Student: The target is the UPF0179 protein Maeo_1037 from Methanococcus aeolicus: MDKRITLIGSKIAKTGNEFIYCGVLEECSECRFKKICHDGLIVGKRYRIVSVRSAKHPCIAYGDGVKVIEVEPSNNFTILIESKKALEGLTLSHSDIQCNNILCKYYNLCHSEGMPEKYKIMELHEKIKCPKGNSLIKATVSTIN

The starting design is an antibody Fv: VH: QVQLQESGPGLVKPSQTLSLTCTVSGYSISEGYYWHWIRQHPGKGLEWIGSIYYTGSTDYNPSLKSLVTISADTSKNQFSLKLSSVTAADTAVYYCARVDFWSGYYDYFDYWGQGTTVTVSS VL: DIQMTQSPSSVSASVGDRVTITCKASQGISSWVAWYQQKPGKAPEPLIYSASTLESGVPSRFSGSGSGTDFTLTISSLQPEDFATYYCQQANDFPWTFGQGTKLEIK

Predicted starting complex, target first:
Amino acid sequence: MDKRITLIGSKIAKTGNEFIYCGVLEECSECRFKKICHDGLIVGKRYRIVSVRSAKHPCIAYGDGVKVIEVEPSNNFTILIESKKALEGLTLSHSDIQCNNILCKYYNLCHSEGMPEKYKIMELHEKIKCPKGNSLIKATVSTIN
Amino acid sequence: QVQLQESGPGLVKPSQTLSLTCTVSGYSISEGYYWHWIRQHPGKGLEWIGSIYYTGSTDYNPSLKSLVTISADTSKNQFSLKLSSVTAADTAVYYCARVDFWSGYYDYFDYWGQGTTVTVSS
Amino acid sequence: DIQMTQSPSSVSASVGDRVTITCKASQGISSWVAWYQQKPGKAPEPLIYSASTLESGVPSRFSGSGSGTDFTLTISSLQPEDFATYYCQQANDFPWTFGQGTKLEIK
Repeated sequence: MDKRITLIGSKIAKTGNEFIYCGVLEECSECRFKKICHDGLIVGKRYRIVSVRSAKHPCIAYGDGVKVIEVEPSNNFTILIESKKALEGLTLSHSDIQCNNILCKYYNLCHSEGMPEKYKIMELHEKIKCPKGNSLIKATVSTIN
Repeated sequence: QVQLQESGPGLVKPSQTLSLTCTVSGYSISEGYYWHWIRQHPGKGLEWIGSIYYTGSTDYNPSLKSLVTISADTSKNQFSLKLSSVTAADTAVYYCARVDFWSGYYDYFDYWGQGTTVTVSS
Repeated sequence: DIQMTQSPSSVSASVGDRVTITCKASQGISSWVAWYQQKPGKAPEPLIYSASTLESGVPSRFSGSGSGTDFTLTISSLQPEDFATYYCQQANDFPWTFGQGTKLEIK
């Protein structure tokens, strides 16, 4: 297990939370602690917080300060896929769901950020009723590296 | 080299305010470090009192919060402890210490002063 | 407050012996543990941080291990300069707290 230490805004620093590392913030470009906060993290990769230290530390980018966290890579995603393609253990190439309804309550599950080109279906969950009539099922998938 | 040195009276009467100063040499106290007071009671373990961060922000042990003040004087490169309304329970060796959080990502005390004994007695 | 319970309270050992000191946290603290050595009349000195990372200049006969609640400091072959009192410290939650100490004495 490849655990890494970093800092994150105090409001989102909770064990079990996940985030996608988006790179060095503009506010951090001149920060003398930039290396400590950002080294070892891969842009676009999802991480799970596995421990949080309660002390807040000052940070120019986060007004409420930051907390030290321990993270590990999270390769698992929850997405919606077409029910006809869905079989546990199957490897699929990612394809976008044809839908531009940004106000849909399922939008983020259909257009998951950081989704790799290929994924393996680890577990199937409930089917959902798509407002546009697509036959979709919620699934936990894992990236293939 | 970083050196920390505590100074202040060794004897304080009950109900008075204990006042100690840590003089730092080798580094500026405003340069990205965290500055702490820790005490060691006779025959007992160590107790963290509080800290002042390079930003001027402070954190105090909740058990002492209403009684403790930590402040800094950057022009003298010093930080100070005031502990009000002392009792015999405050008799201890008092240490100042540094945390270089940003080098190791951890709050541990990499440099300590020599310690100064404070006795609270009538 | 997170309580750190060290054991044993004291240990008598000879030069060359292997010694193990344990520290138990009252709740999970991941790897947020440091170890200190204190000789009589002196301030504590750091040995280990992050449960297992040696501080610069610390001899390799010192090692640390553990995660969660149970942590261990090991000295693989005691030297005369190792007779001291040892403390663990958690840095997971306010307030920072220390174990009660383990006194290591010459046999």

How does it sit on the target?

Tutor: It has no reliable placement. Every structure and binding verdict here comes from computation, not measurement. HC and LC mark the binder's heavy and light chains, each numbered sequentially, and the template is the best design so far.

Student: How do LC Ser50Tyr and LC Phe94Tyr affect recognition of the target?

Tutor: Predicted recognition stays just as poor. The mutations add an aromatic ring to CDR-L2 and a hydroxyl to CDR-L3, but without a trustworthy pose there are no contacts to interpret. The template stays.

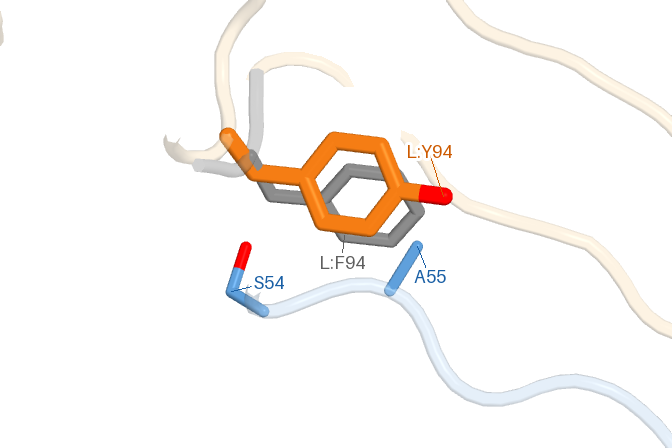
LC Phe94Tyr, with the old side chain in gray, the new one in orange, and target Ser54 and Ala55 in blue. Throughout, dashed lines are the polar contacts of just the one model drawn; a bond that most other predictions lack is treated as absent in the text.

Student: Is it true that LC Phe94Met would leave binding unaffected?

Tutor: Yes, it is predicted to be equally poor. A flexible thioether replaces the CDR-L3 ring, and the binder still has no definite seat. The mutation is dropped.

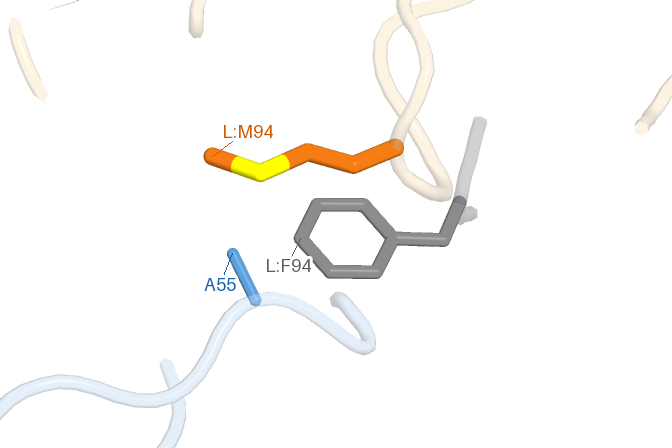
LC Phe94Met, shown with target Ala55.

Student: With HC Phe101Trp and HC Tyr106Gly, would you call the mutant stronger or weaker?

Tutor: Neither; modelled binding remains as poor as before. Enlarging one CDR-H3 ring and removing another leaves the placement uncertain, so the starting design remains the template.

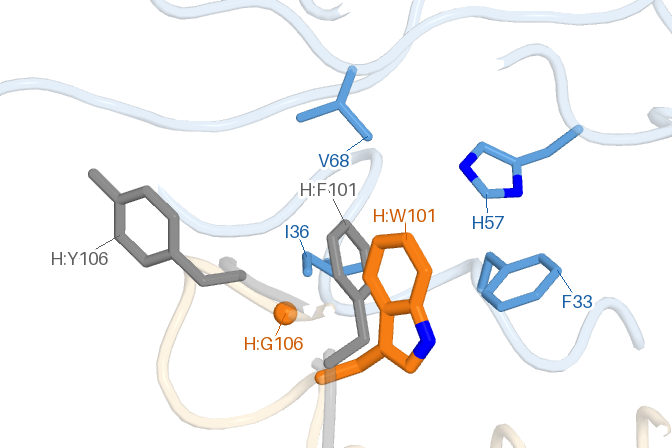
HC Phe101Trp and Tyr106Gly with target Phe33, Ile36, His57 and Val68, the old binder overlaid on the new pose.

Student: Give a verdict on HC Tyr54His, HC Phe101Trp and LC Ser50Tyr: tighter, looser or the same?

Tutor: Tighter, by prediction, and a defined pose emerges. HC Trp101 lies against target Arg32 and Phe33, where its broad indole plausibly suits both the cation and the ring. LC Tyr50 rests on target Ile5 and Glu70 and hydrogen-bonds to that glutamate. HC His54, in CDR-H2, makes no lasting contact.

The tryptophan and tyrosine bring no gain in the earlier combinations, so no single mutation earns the credit. All three enter the template.

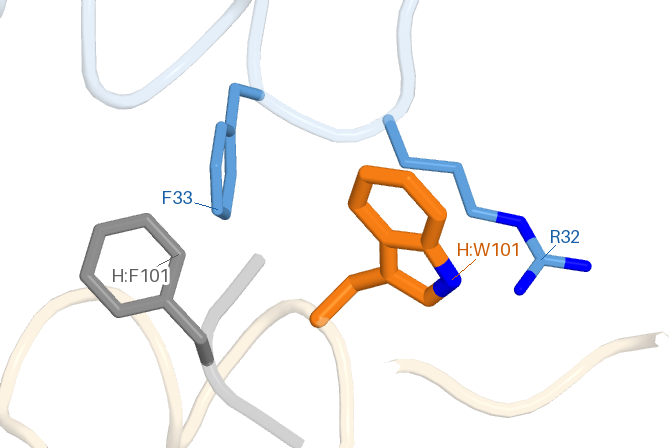
HC Phe101Trp with target Arg32 and Phe33, the old binder overlaid on the new pose.

Student: I need a binder at least as good as the template. Does a mutant with HC Ser57Tyr, Trp102Tyr and Tyr106Gly clear that bar?

Tutor: No, its predicted binding falls short, and the template stays. In the template, HC Trp102 leans on target Ile36 and HC Tyr106 on target Ile5, while HC Ser57 in CDR-H2 has no stable partner. The mutant trims both CDR-H3 side chains, adds bulk to CDR-H2 and loses its reliable placement. Which change is responsible is unclear.

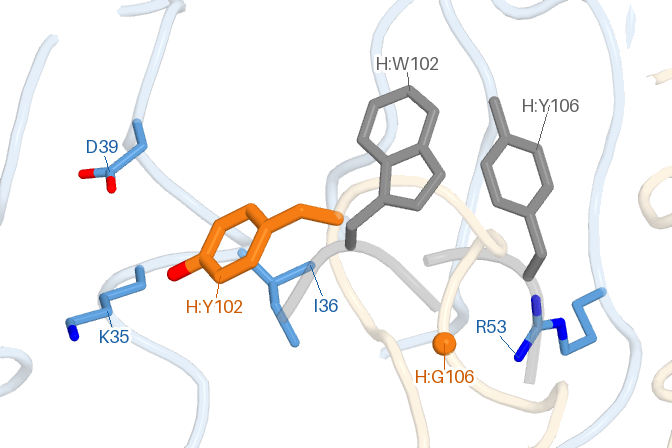
HC Trp102Tyr and Tyr106Gly with target Lys35, Ile36, Asp39 and Arg53, the old binder overlaid on the new pose.

Student: Help me understand the effect of HC Ser51Tyr, Trp102Tyr and Tyr106Gly on recognition.

Tutor: Computed recognition looks essentially the same, so the template is kept. HC Tyr102 meets target Arg32 and Phe33 in place of Ile36, and HC Gly106 gives up the contact with target Ile5. HC position 51 has no persistent contact either way.

Elsewhere, HC Tyr33 lets go of target Phe33 and His57, while HC Tyr34 and Trp101 pick up that histidine. These exchanges may offset one another.

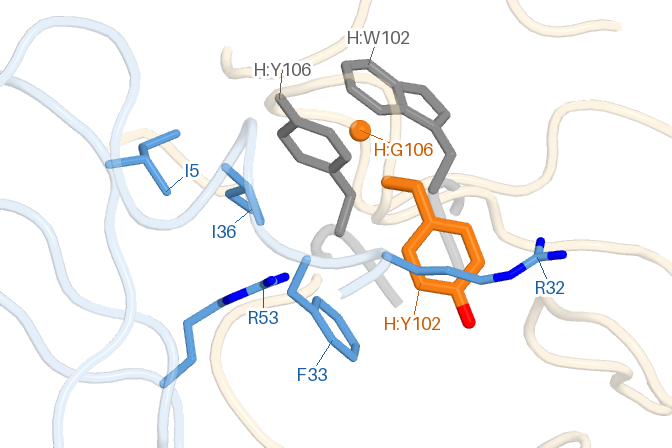
HC Trp102Tyr and Tyr106Gly with target Ile5, Arg32, Phe33, Ile36 and Arg53.

Student: Would LC Ser30Tyr with LC Asn92Asp leave binding unaffected?

Tutor: No, predicted binding drops sharply, and both are discarded. In the template, LC Ser30 in CDR-L1 hydrogen-bonds to target Glu70, and LC Asn92 in CDR-L3 pairs backbone to backbone with target Ser54. The mutant has no dependable pose. Tyrosine may be too large for the serine's place, or aspartate may bring unwelcome charge near target Glu70.

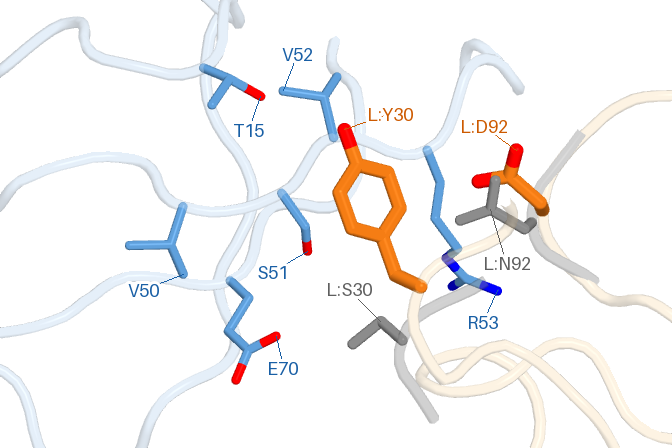
LC Asn92Asp and Ser30Tyr with target residues including Ser51, Val52, Arg53 and Glu70.

Student: If HC Tyr53Trp, Trp102Tyr and Tyr106Gly were made, would the binder be stronger or weaker?

Tutor: Much weaker in the model, so the template stands. Its HC Tyr53 sits against target Pro58, and the two CDR-H3 rings cover target Ile36 and Ile5; the mutant cannot be placed with confidence. Since the same CDR-H3 pair is tolerated alongside HC Ser51Tyr, I suspect the larger indole fits badly by the proline, though that mutation is never tested alone.

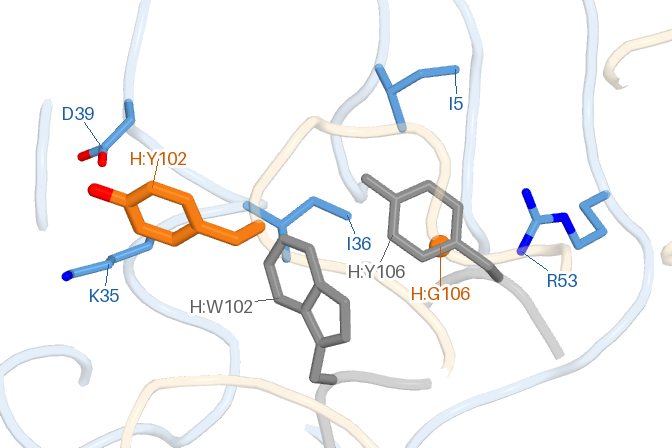
HC Tyr106Gly and Trp102Tyr with target Ile5, Lys35, Ile36, Asp39 and Arg53.

Student: What is the verdict on HC Trp102Glu with HC Tyr106Gly: tighter, looser or the same?

Tutor: Far tighter, as predicted, and this becomes the template. The rings leave target Ile36 and Ile5, and the pose shifts. The backbone of HC Gly106 now hydrogen-bonds to target Arg53. HC Glu102 only grazes target Lys35, though its charge may suit that basic neighbourhood.

In CDR-H1, the HC Ser30 backbone gains a hydrogen bond to target Arg32, which HC Trp101 releases, and HC Tyr34 takes over target His57 from HC Tyr33. Less bulk may allow a better seating, but the glycine brings no gain in earlier mutants, so the credit belongs to the pair.

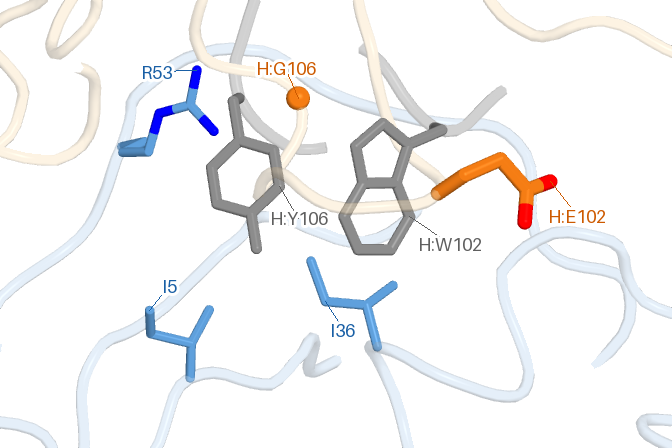
HC Tyr106Gly and Trp102Glu with target Ile5, Ile36 and Arg53.

Student: Does a mutant with HC Ile29Phe and LC Phe94Tyr at least match the template?

Tutor: Yes, it surpasses it in predicted binding, and both mutations are carried forward. Neither residue at HC position 29, in CDR-H1, holds a contact with the target. LC Tyr94 rests on target Ala55 as the phenylalanine does, but lacks its backbone hydrogen bond to target Ser54. The contacts don't explain this gain.

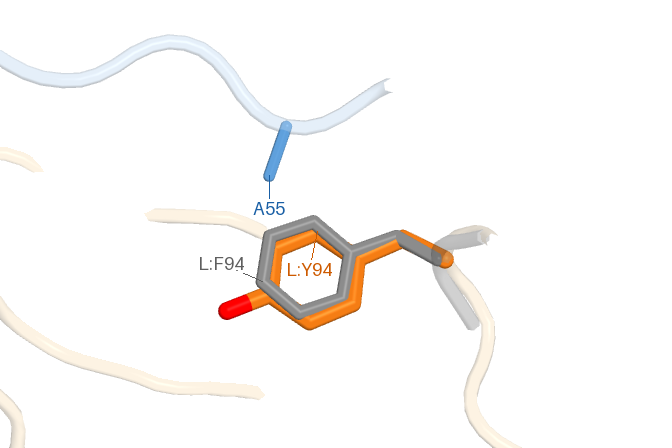
LC Phe94Tyr, shown with target Ala55.

Student: I wonder what HC Phe29Ile, HC Gly104Tyr and LC Tyr94Phe do to recognition.

Tutor: Modelled recognition suffers badly, and the template is unchanged. HC Gly104 brushes target Ile36, whereas the tyrosine finds no steady partner, and HC position 29 still has none. LC Phe94 trades packing on target Ala55 for a backbone hydrogen bond to target Ser54.

HC Asp107 gains a salt bridge to target Arg53, and LC Trp96 reaches target Ala55. However, HC Tyr53 loses target Phe33 and HC His54 loses target Arg32, and those CDR-H2 losses may outweigh the gains.

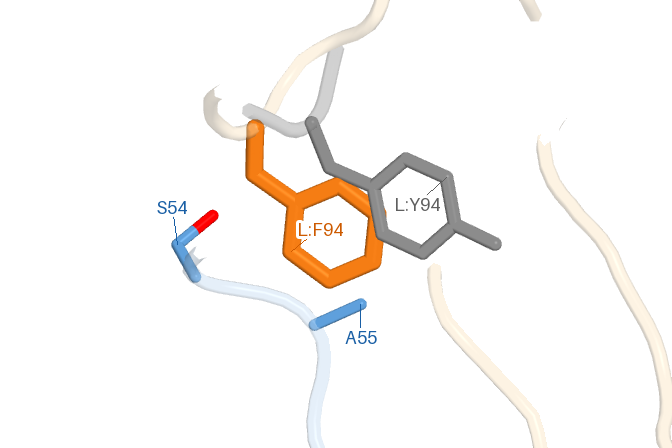
LC Tyr94Phe with target Ser54 and Ala55.

Student: Is it true that HC Phe29Ile, HC Thr55Tyr and LC Tyr94Phe would leave binding as it is?

Tutor: No, it is expected to fall steeply, so none is kept. HC Tyr55 reaches target Pro58 and Ile60, which the threonine does not. LC Phe94 stays on target Ala55, and HC position 29 remains disengaged.

The pose shifts, however. Despite fresh contacts from HC Glu31, Tyr33 and His54, the backbones of HC Ser30, Glu31 and Gly32 lose their hydrogen bonds to target Arg32. The added packing seems a poor exchange for that polar cradle.

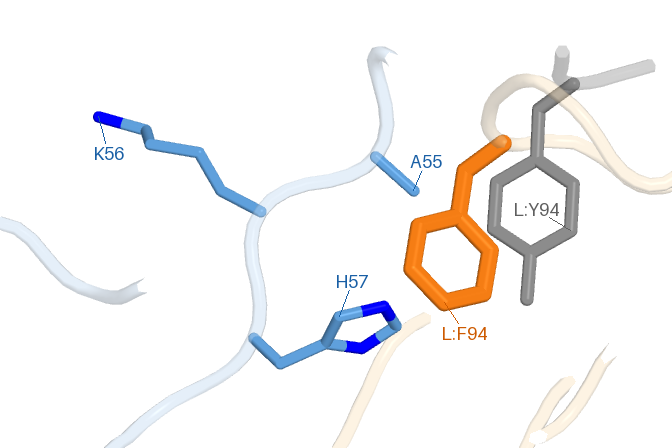
LC Tyr94Phe with target Ala55, Lys56 and His57.

Student: Would HC Phe29Ile, HC His54Tyr and LC Ala91Ser make a stronger or weaker binder?

Tutor: Neither; the prediction is comparable, and the template stays. HC Tyr54 still lies against target Arg32, though without the histidine's hydrogen bond. LC Ser91 keeps the alanine's hydrogen bond to target Arg53, probably because it comes from the backbone. HC position 29 again makes no stable contact.

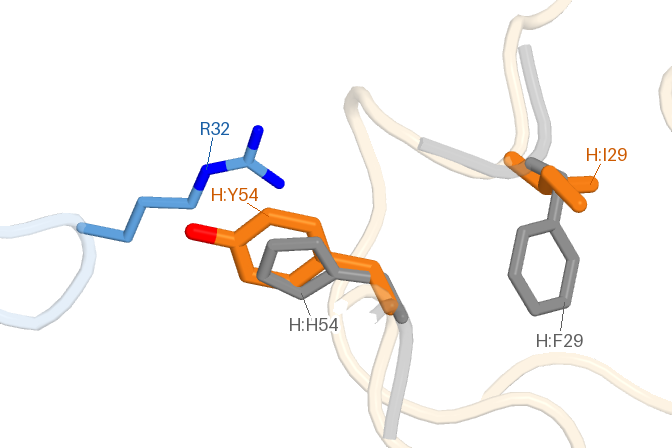
HC His54Tyr and Phe29Ile with target Arg32.

Student: And your verdict on HC Phe29Ile, His54Tyr and Thr55Ser: tighter, looser or the same?

Tutor: About the same, as computed, so the template holds. HC Tyr54 again keeps the packing on target Arg32 without the hydrogen bond, and HC positions 29 and 55 have no regular partner before or after.

Restoring HC Ile29 is thus tolerated in both mutants that retain LC Tyr94. That hints that the tyrosine matters more in their joint gain, although the accompanying mutations leave it unproven.

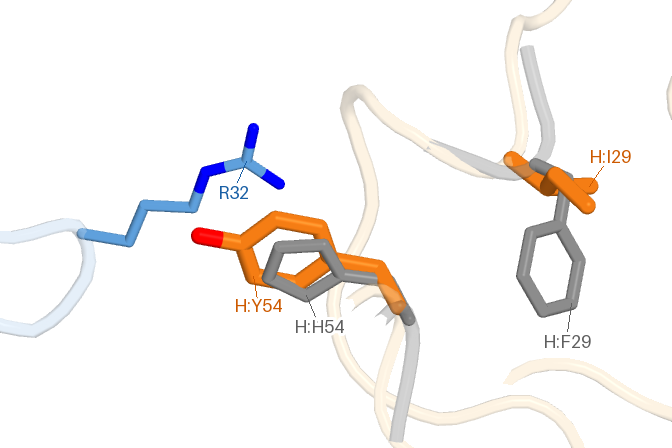
HC His54Tyr and Phe29Ile, shown with target Arg32.

Student: Which design comes out best overall?

Tutor: The one carrying HC Ile29Phe, Tyr54His, Phe101Trp, Trp102Glu and Tyr106Gly, with LC Ser50Tyr and Phe94Tyr: VH: QVQLQESGPGLVKPSQTLSLTCTVSGYSFSEGYYWHWIRQHPGKGLEWIGSIYHTGSTDYNPSLKSLVTISADTSKNQFSLKLSSVTAADTAVYYCARVDWESGYGDYFDYWGQGTTVTVSS VL: DIQMTQSPSSVSASVGDRVTITCKASQGISSWVAWYQQKPGKAPEPLIYYASTLESGVPSRFSGSGSGTDFTLTISSLQPEDFATYYCQQANDYPWTFGQGTKLEIK

Its predicted binding is far better than the starting design's, and confidence in its modelled interface is moderate.

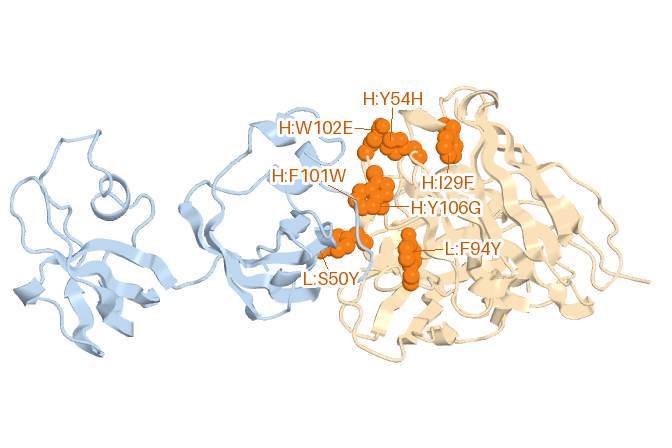
The whole final complex, with the target in pale blue, the binder in pale orange and the side chains that differ from the start as orange spheres.

Student: What does this target want from a binder?

Tutor: The predictions favor backbone hydrogen bonds to its arginines: HC Ser30, Glu31 and Gly32 to target Arg32, and HC Tyr105, HC Gly106 and LC Ala91 to target Arg53.

They also favor aromatic cover. HC Trp101 spans target Phe33, Ile36, His57 and Val68, while HC Tyr33, Tyr34 and Tyr53 meet target Phe33, His57 and Pro58, respectively. LC Trp32 and Tyr50 cover target Ile5 and Glu70, with the hydroxyl-bearing LC Ser30 and Tyr50 bonding to that glutamate. LC Asn92 and Asp93 hydrogen-bond to target Ser54, and LC Tyr94 rests on target Ala55.

Glutamate at HC 102 paired with glycine at HC 106 is preferred over the original rings, and HC 54 accepts histidine or tyrosine. The predictions caution against extra bulk at HC 53, 55 and 104 or LC 30, and against acid at LC 92, though each is seen only in combination. In particular, they disfavor new packing that comes at the cost of the hydrogen bonds around target Arg32.